The binder covers a surface of helices and adjoining loops on the bacterial ferric uptake regulation protein, where arginines and a lysine lie among exposed tyrosines and small polar residues.

Target sequence: MNNVNIIESFKRYLKKRGLKWTWQREAIVSLFFAKDVHVSTEELYYEIRKESPKVGYSTVYRTLRLLVEAGLALESRFGDGVVLFEQSHKGKHHDHLICLKCGKIIEFENPKIEEMQKEIAAAKGFQMESHKLEIYGYCRECRE

Starting sequence of the 79-residue minibinder: MLEIKRVGNVEVRIFTFRDGRNPVVEMVFPKKDEKLAEKLAKEAVKEAEKKGFIYKVEYLDDPDFYVIALEEVKKRKNQ

Predicted complex (target, then binder):
């Protein structure tokens, strides 16, 4: 999902909640989607205030929370109390490597495999909704 | 870090920063409760002044709520 589709998805979520697309939300969302890595509420707060000093921490935090509720962001909490947000449009599903000898399961995710699966589905006239990929073999401890 | 406390019908949000900057306290009210918000902000400033703290009071522009921010202007010392 590209940034245009993500913003439209968020606007639909806001409308469902009886909330408006406002200039504060537009500014915060635009900065958030410009980040390629995790970002804190604090980082966005200070950046927003450079141009809009009356936007509060609560406004930034609530907008990020709305993105999480809409499924457009993921929240990670760390033991030192730090909270980071990242874009969820990268997809968070796991495929599995399964050891035939000991049963060990190793989770993995590979965007190139995802892309190839979508291409195959499209070539066959499918719109892919989901997939499951399992690779069977022997783990490091079980191979010989 | 964010800590949320309730004082009656008021949600008080306390933001503590890892780099040692002064905490920011935001009081969040329904827009209909402006008079209550101003009363509580004045009381909070008076309480802080009794303890030797000076707060900067700022009324914020939030799309959904009436929000008042209190930022402690920490005295460096008694000089």
């Amino acid at each position: 999902m590209n940034n245009v589709n993500i913003i439209e998805s968020f606007k639909r979520y806001l409308k469902k909640r009886g909330l408006k697309w406002t200039w504060q939300r537009e500014a915060i969302v635009s900065l958030f989607f410009a980040k390629d890595v995790h970002v804190s509420t604090e980082e966005l707060y200070y950046e927003i205030r450079k141009e809009s000093p009356k936007v509060g921490y609560s406004t930034v935090y609530r907008t990020l929370r709305l993105l999480v509720e809409a499924g457009l962001a993921l929240e990670s909490r760390f033991g030192d109390g730090v909270v980071l947000f990242e874009q969820s449009h990268k997809g968070k599903h796991h495929d599995h490597l399964i050891c035939l000898k000991c049963g060990k399961i190793i989770e993995f995710e590979n965007p190139k495999i995802e892309e190839m699966q979508k291409e195959i589905a499209a070539a066959k006239g499918f719109q892919m909704e989901s997939h499951k990929l399992e690779i069977y073999g022997y783990c490091r401890e079980c191979r010989e | 870090m964010l800590e949320i406390k309730r004082v009656g019908n008021v949600e008080v949000r306390i933001f503590t920063f890892r780099d040692g900057r002064n905490p920011v306290v935001e009081m969040v009210f329904p827009k209909k409760d402006e008079k209550l918000a101003e009363k509580l902000a004045k009381e909070a400033v008076k309480e802080a002044e009794k303890k030797g703290f000076i707060y900067k009071v700022e009324y914020l522009d939030d799309p959904d709520f009436y929000v008042i921010a209190l930022e402690e202007v920490k005295k460096r010392k008694n000089q």

All structures and outcomes here are computed, with the effect of each edit judged from how a model rates the predicted interface, and none is measured. Every edit is made in the binder, and each mutant is built from and compared with the template, the best design up to that point.

## Mutant 1: F15Y, D19E, L60V

With F15Y, D19E and L60V together, predicted binding is weaker. In the template, F15 rests against target Y57, D19 lies near the like-charged target E42, and L60 touches target K54. The edits add a hydroxyl, lengthen the acid and shorten the aliphatic side chain. The mutant has no reliably modelled placement, and the loss cannot be assigned to one edit.

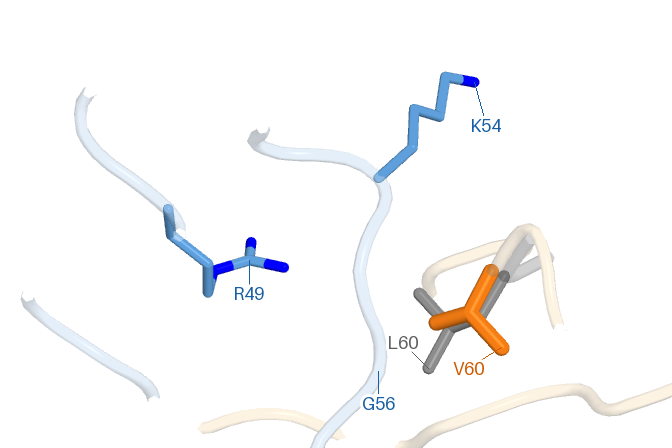
L60V is shown with target R49, K54 and G56, with the old side chain in gray, the new one in orange and target residues in blue. Each close-up shows one of several predicted models, with close polar atoms joined by dashes; the description keeps to bonds found in a majority of the models.

## Mutant 2: F15L

F15L leaves predicted affinity essentially unchanged. Leucine meets target Y57 as phenylalanine does, and binder D61 gains a contact with target W23. This strand position appears to accept a sizeable nonpolar group without needing a ring. The template keeps F15.

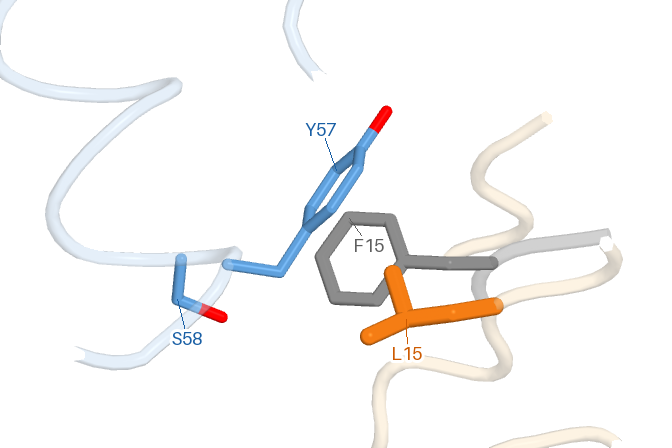
F15L is shown beside target Y57 and S58.

## Mutant 3: E26R

E26R is predicted to destabilize the complex greatly. Binder E26 lies against target G56 and Y57 and hydrogen-bonds to the backbone of Y57 and S58, as well as to the S58 side chain. A carboxylate is well suited to accepting bonds from backbone amides at the start of a helix. Arginine is a longer, positive donor, which probably explains why no convincing complex is found.

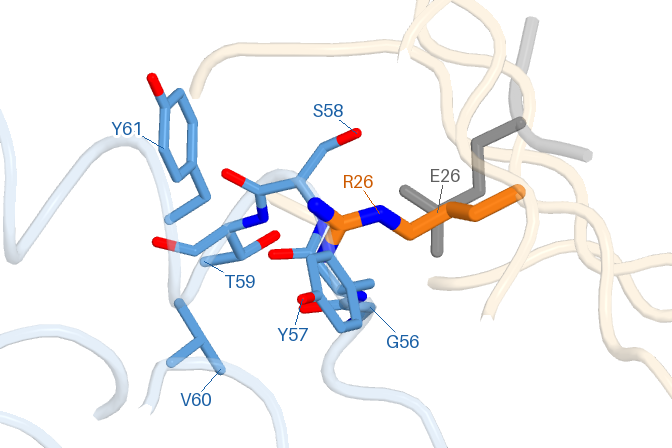
E26R, laid onto the template's pose, is shown with target G56 through Y61.

## Mutant 4: L60D

Predicted binding is much weaker with L60D. The template's leucine lies along target K54, whose side chain is largely hydrocarbon. Aspartate might in principle pair with the lysine's charge, yet the binder's position becomes uncertain. The site seems to favor nonpolar bulk over an opposite charge.

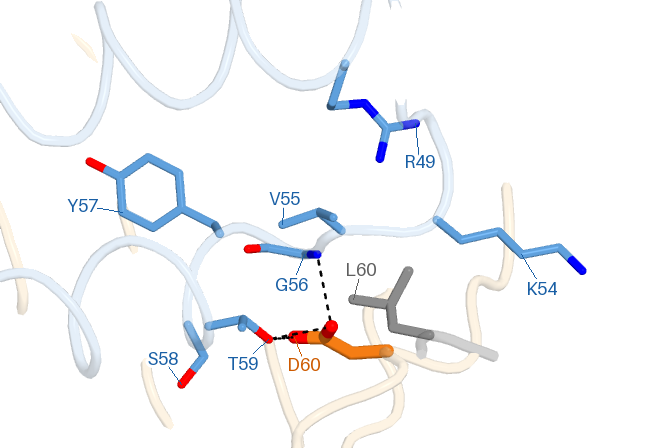
L60D is shown with target R49 and K54 through T59.

## Mutant 5: E26K, E58N, D61V

Combining E26K, E58N and D61V makes predicted affinity far lower, with no dependable binding geometry. Besides reversing the charge at binder position 26, the edits remove the acid that pairs with target R49 and alter D61, whose backbone bonds to target Q24 and K54. The result resembles that of E26R, although any of the edits may contribute.

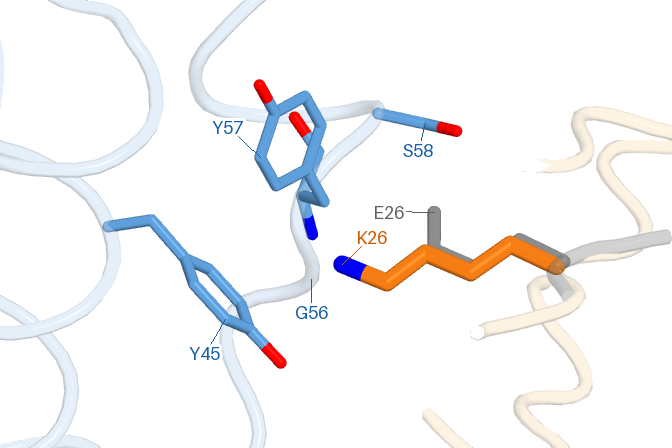
E26K, laid onto the template's pose, is shown with target Y45, G56, Y57 and S58.

## Mutant 6: D64S

D64S is predicted to destabilize the complex. From its loop, binder D64 forms salt bridges with target R25 and R62. Serine is short and neutral, and the mutant cannot be placed with confidence, suggesting that these arginines need a negative partner.

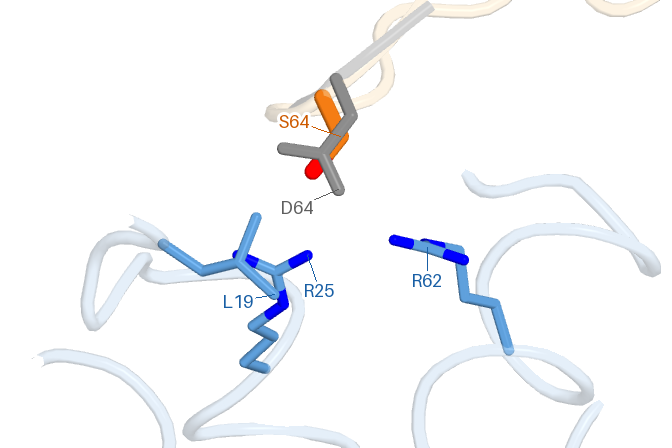
D64S, laid onto the template's pose, is shown with target L19, R25 and R62.

## Mutant 7: D19A, E26D, D62I

For D19A, E26D and D62I, predicted binding is much weaker and the docking is unresolved. Alanine removes a possible repulsion with target E42, but isoleucine cannot make the hydrogen bond from binder D62 to target T59. Aspartate at position 26 keeps the charge and may fall short of the target backbone. These effects cannot be separated.

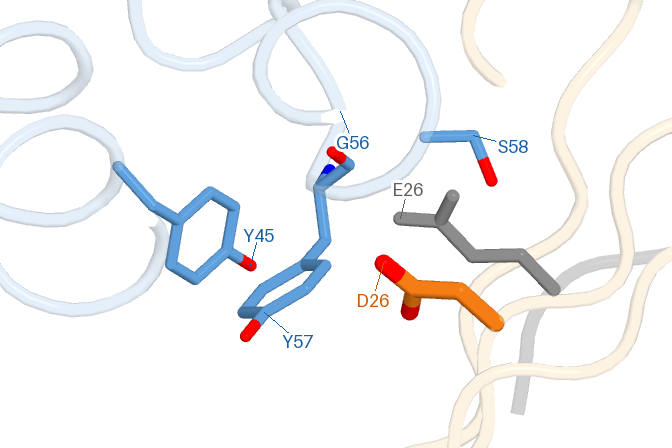
E26D, laid onto the template's pose, is shown with target Y45, G56, Y57 and S58.

## Mutant 8: P63T

P63T sharply lowers predicted affinity. Binder P63 nestles among target T22, Q24, R25 and T59, whereas the threonine mutant has no well-defined position. Proline offers a compact nonpolar ring and restricts the backbone, so its loss may both spoil the fit and loosen the loop that carries binder D62 and D64.

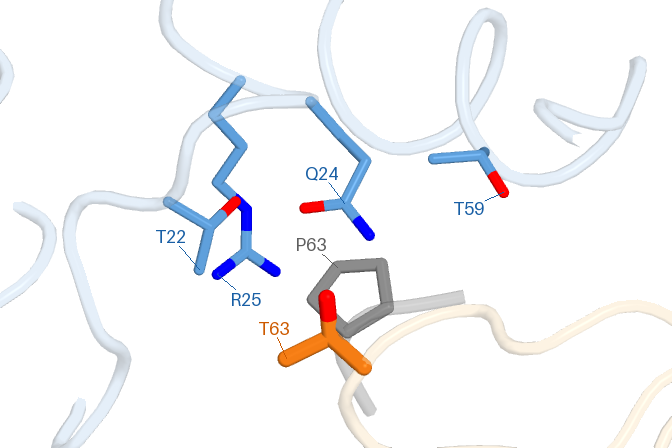
P63T is shown with target T22, Q24, R25 and T59.

## Mutant 9: E58I

Predicted binding is about the same with E58I. The salt bridge from binder E58 to target R49 disappears, and isoleucine makes no lasting contact in its place. This ion pair therefore seems dispensable. The starting design remains the template.

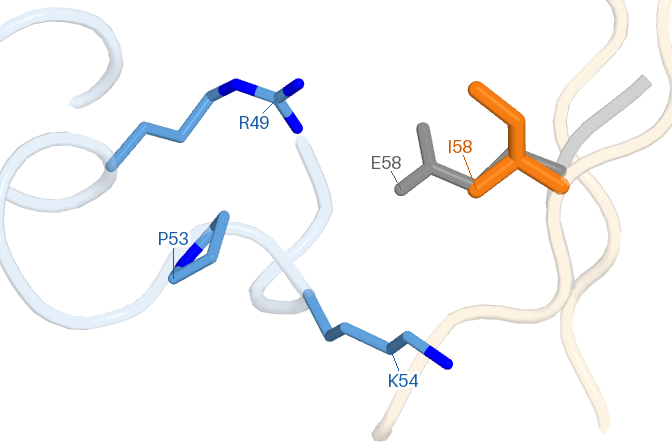
E58I is shown with target R49, P53 and K54.

## Mutant 10: R13H, E58D, L60S

R13H, E58D and L60S jointly give lower predicted affinity, and the modelled arrangement is unreliable. The edits shorten the binder side chains that meet target S58, R49 and K54, respectively. Since position 58 tolerates isoleucine and L60D is costly, the polar serine is a plausible cause, but it is not tested alone.

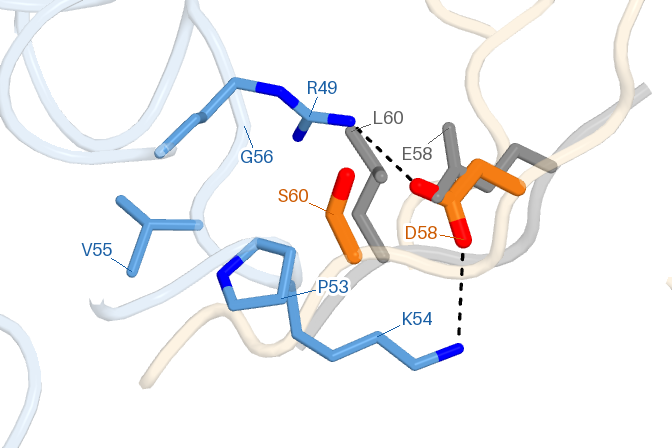
E58D and L60S are shown with target R49 and P53 through G56.

## Mutant 11: N22Y

N22Y is predicted to stabilize the complex, and this mutant becomes the template. Neither residue makes a persistent target contact from this binder loop. Elsewhere, binder L2 loses its contact with target Y61, binder R18 its salt bridge with target D80, and binder R21 its hydrogen bond to target Y46. The contacts do not explain the gain.

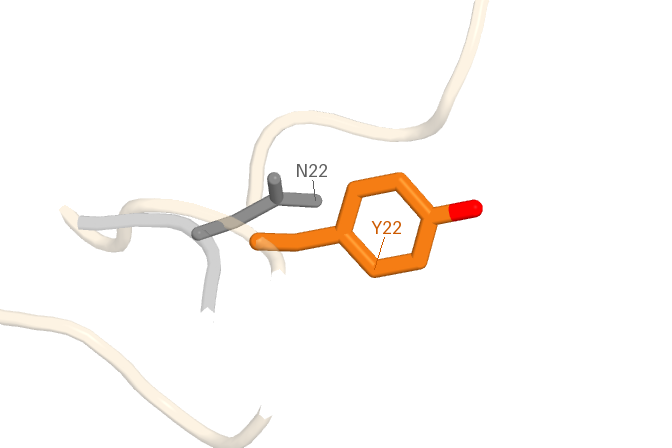
N22Y is shown, with no target residue near enough to be drawn.

## Mutant 12: R13Y, V24L, D64E

Predicted binding is stronger with R13Y, V24L and D64E, and all are carried forward. In the template, binder R13 and V24 make no consistent contact. Now Y13 touches target S58 and hydrogen-bonds to target R62, while the longer L24 reaches target Y45 and Y57. Binder E64 keeps the salt bridge to target R25 and adds a contact with target L19.

Nearby, binder L2 gains target Y57 and Y61, binder F15 trades target S58 for E42, and binder F17 leaves target Y57. Fuller coverage of the tyrosines may help, but the gain belongs to the edits as a set.

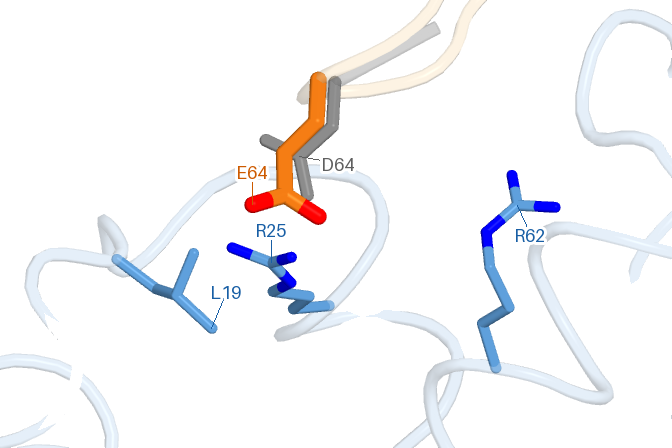
D64E is shown with target L19, R25 and R62.

## Mutant 13: Y13E

With Y13E, predicted affinity is lower. Glutamate forms a salt bridge with target R62 in place of tyrosine's hydrogen bond, but gives up the contact with target S58. Binder L2 loses target Y57 and Y61, while binder F15 and F17 shift their contacts. The ring's bulk appears to be worth more here than an added ion pair.

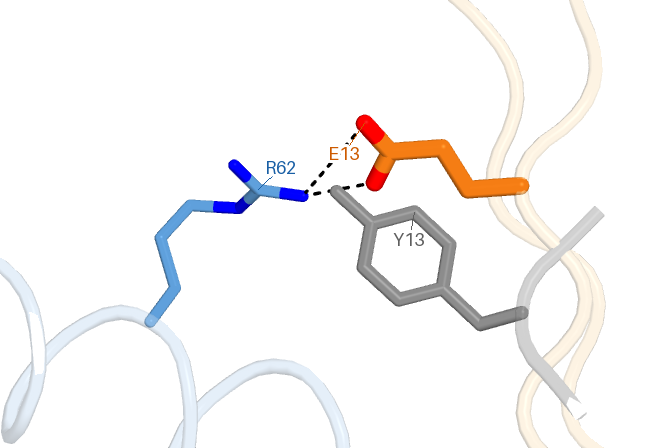
Y13E is shown beside target R62, with the template laid onto the mutant's pose.

## Mutant 14: Y13E, F15Y, D61E

Together, Y13E, F15Y and D61E are predicted to destabilize the complex. Binder E13 only grazes target R62, Y15 keeps target Y57 but exchanges E42 for S58, and binder L2 again loses both tyrosines. Binder E61 retains the backbone bond to target K54 and also reaches target W23. Y13E is unfavorable alone, and the other edits do not make up for it. The template stays as it is.

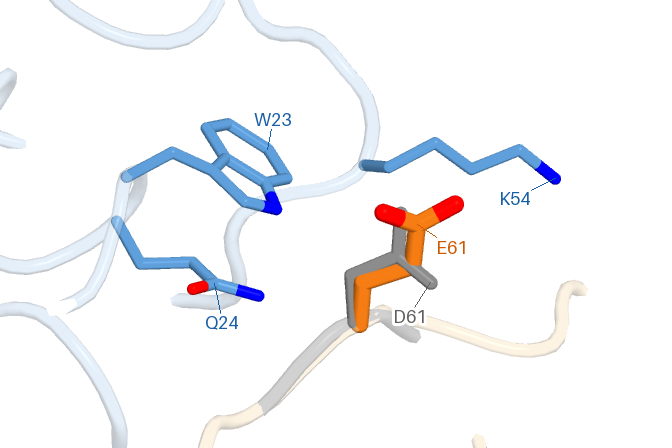
D61E is shown with target W23, Q24 and K54.

## Mutant 15: F15A, E26D, P63I

F15A, E26D and P63I make predicted binding far weaker, leaving no credible placement. Alanine removes the ring that meets target E42 and Y57, aspartate shortens the acid bonded to target Y57 and S58, and isoleucine replaces the proline beside target T22, Q24 and R25. The result fits the sensitivity of positions 26 and 63 without singling out either.

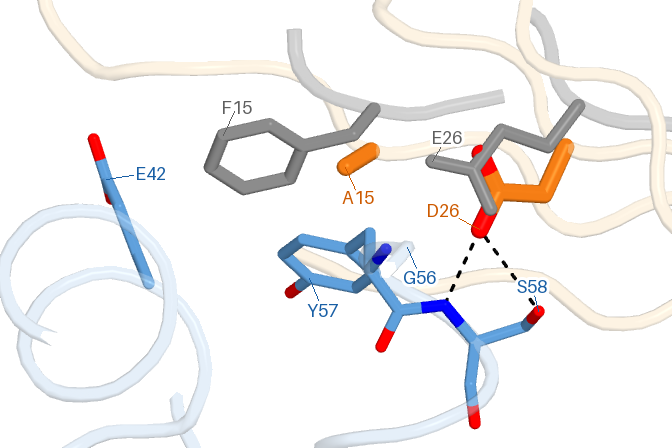
E26D and F15A are shown with target E42, G56, Y57 and S58.

## Mutant 16: F17K, P23R, A69Q

Predicted affinity is higher with F17K, P23R and A69Q, which all enter the template. Binder F17 rests on target Y46, whereas K17 only brushes that tyrosine and target E42, whose charge it complements. Binder Q69 hydrogen-bonds to target Y45, where alanine has no stable contact, and position 23 stays uninvolved.

Binder Y22 now hydrogen-bonds to target Y46, the backbone of binder Y59 bonds to target K54, and binder P63 touches target T59. These added contacts may account for the gain, though no edit is isolated.

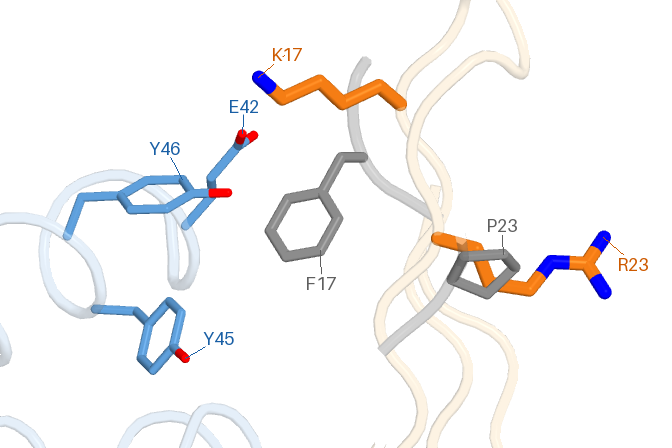
F17K and P23R are shown with target E42, Y45 and Y46.

## Mutant 17: E26Q, F65Q, V67D

With E26Q, F65Q and V67D, predicted binding is much weaker, and the model settles on no trustworthy complex. Glutamine keeps the length of binder E26 but not its charge. F65Q removes the ring lying against target R62, and V67D puts a charge where valine lightly contacts target S58 and R62. Any of these could contribute, and none is kept.

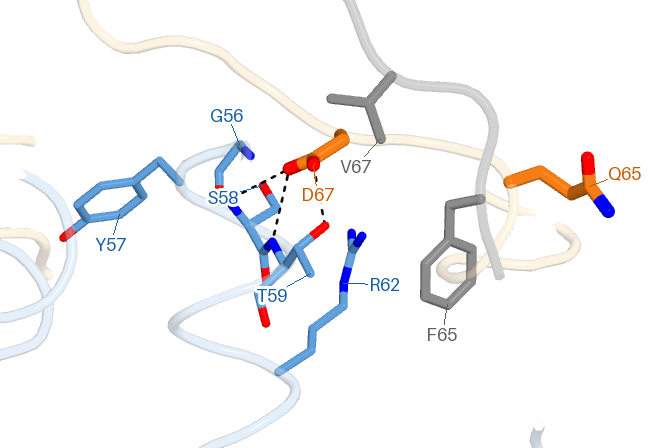
V67D and F65Q are shown with target G56 through T59 and R62.

## What the target favors

The best design is mutant 16, which carries R13Y, F17K, N22Y, P23R, V24L, D64E and A69Q. Its modelled interface is confident, and its predicted binding is much stronger than that of the starting design.

Final sequence: MLEIKRVGNVEVYIFTKRDGRYRLVEMVFPKKDEKLAEKLAKEAVKEAEKKGFIYKVEYLDDPEFYVIQLEEVKKRKNQ

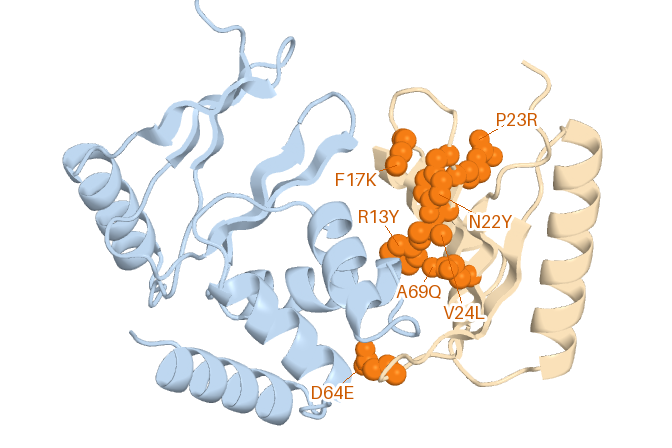
The final complex is shown with the target in pale blue, the binder in pale orange and the side chains that differ from the start as orange spheres.

The predictions favor a glutamate at binder position 26, accepting hydrogen bonds from target Y57 and S58. Every mutant that replaces it fares far worse, although only arginine is tested alone. They also favor leucine at 60 against target K54, proline at 63 among target T22, Q24, R25 and T59, and an acid at 64 facing target R25.

Around this core, the favored design covers target Y45, Y57 and Y61 with bulky side chains: tyrosine at binder position 13, phenylalanine at 15 (where leucine does as well in the starting design), and leucines at 2 and 24. Binder D62 and F65 engage target R62, and binder Y22 and Q69 bond to target Y46 and Y45, though their separate contributions are unknown. Binder position 58 can do without its acid in the starting design.

The predictions argue against a positive charge at binder position 26, threonine in place of the proline, and removal of the charge at 64. They also disfavor trading the bulk at 13 or 60 for an acid, even with a basic target residue close by.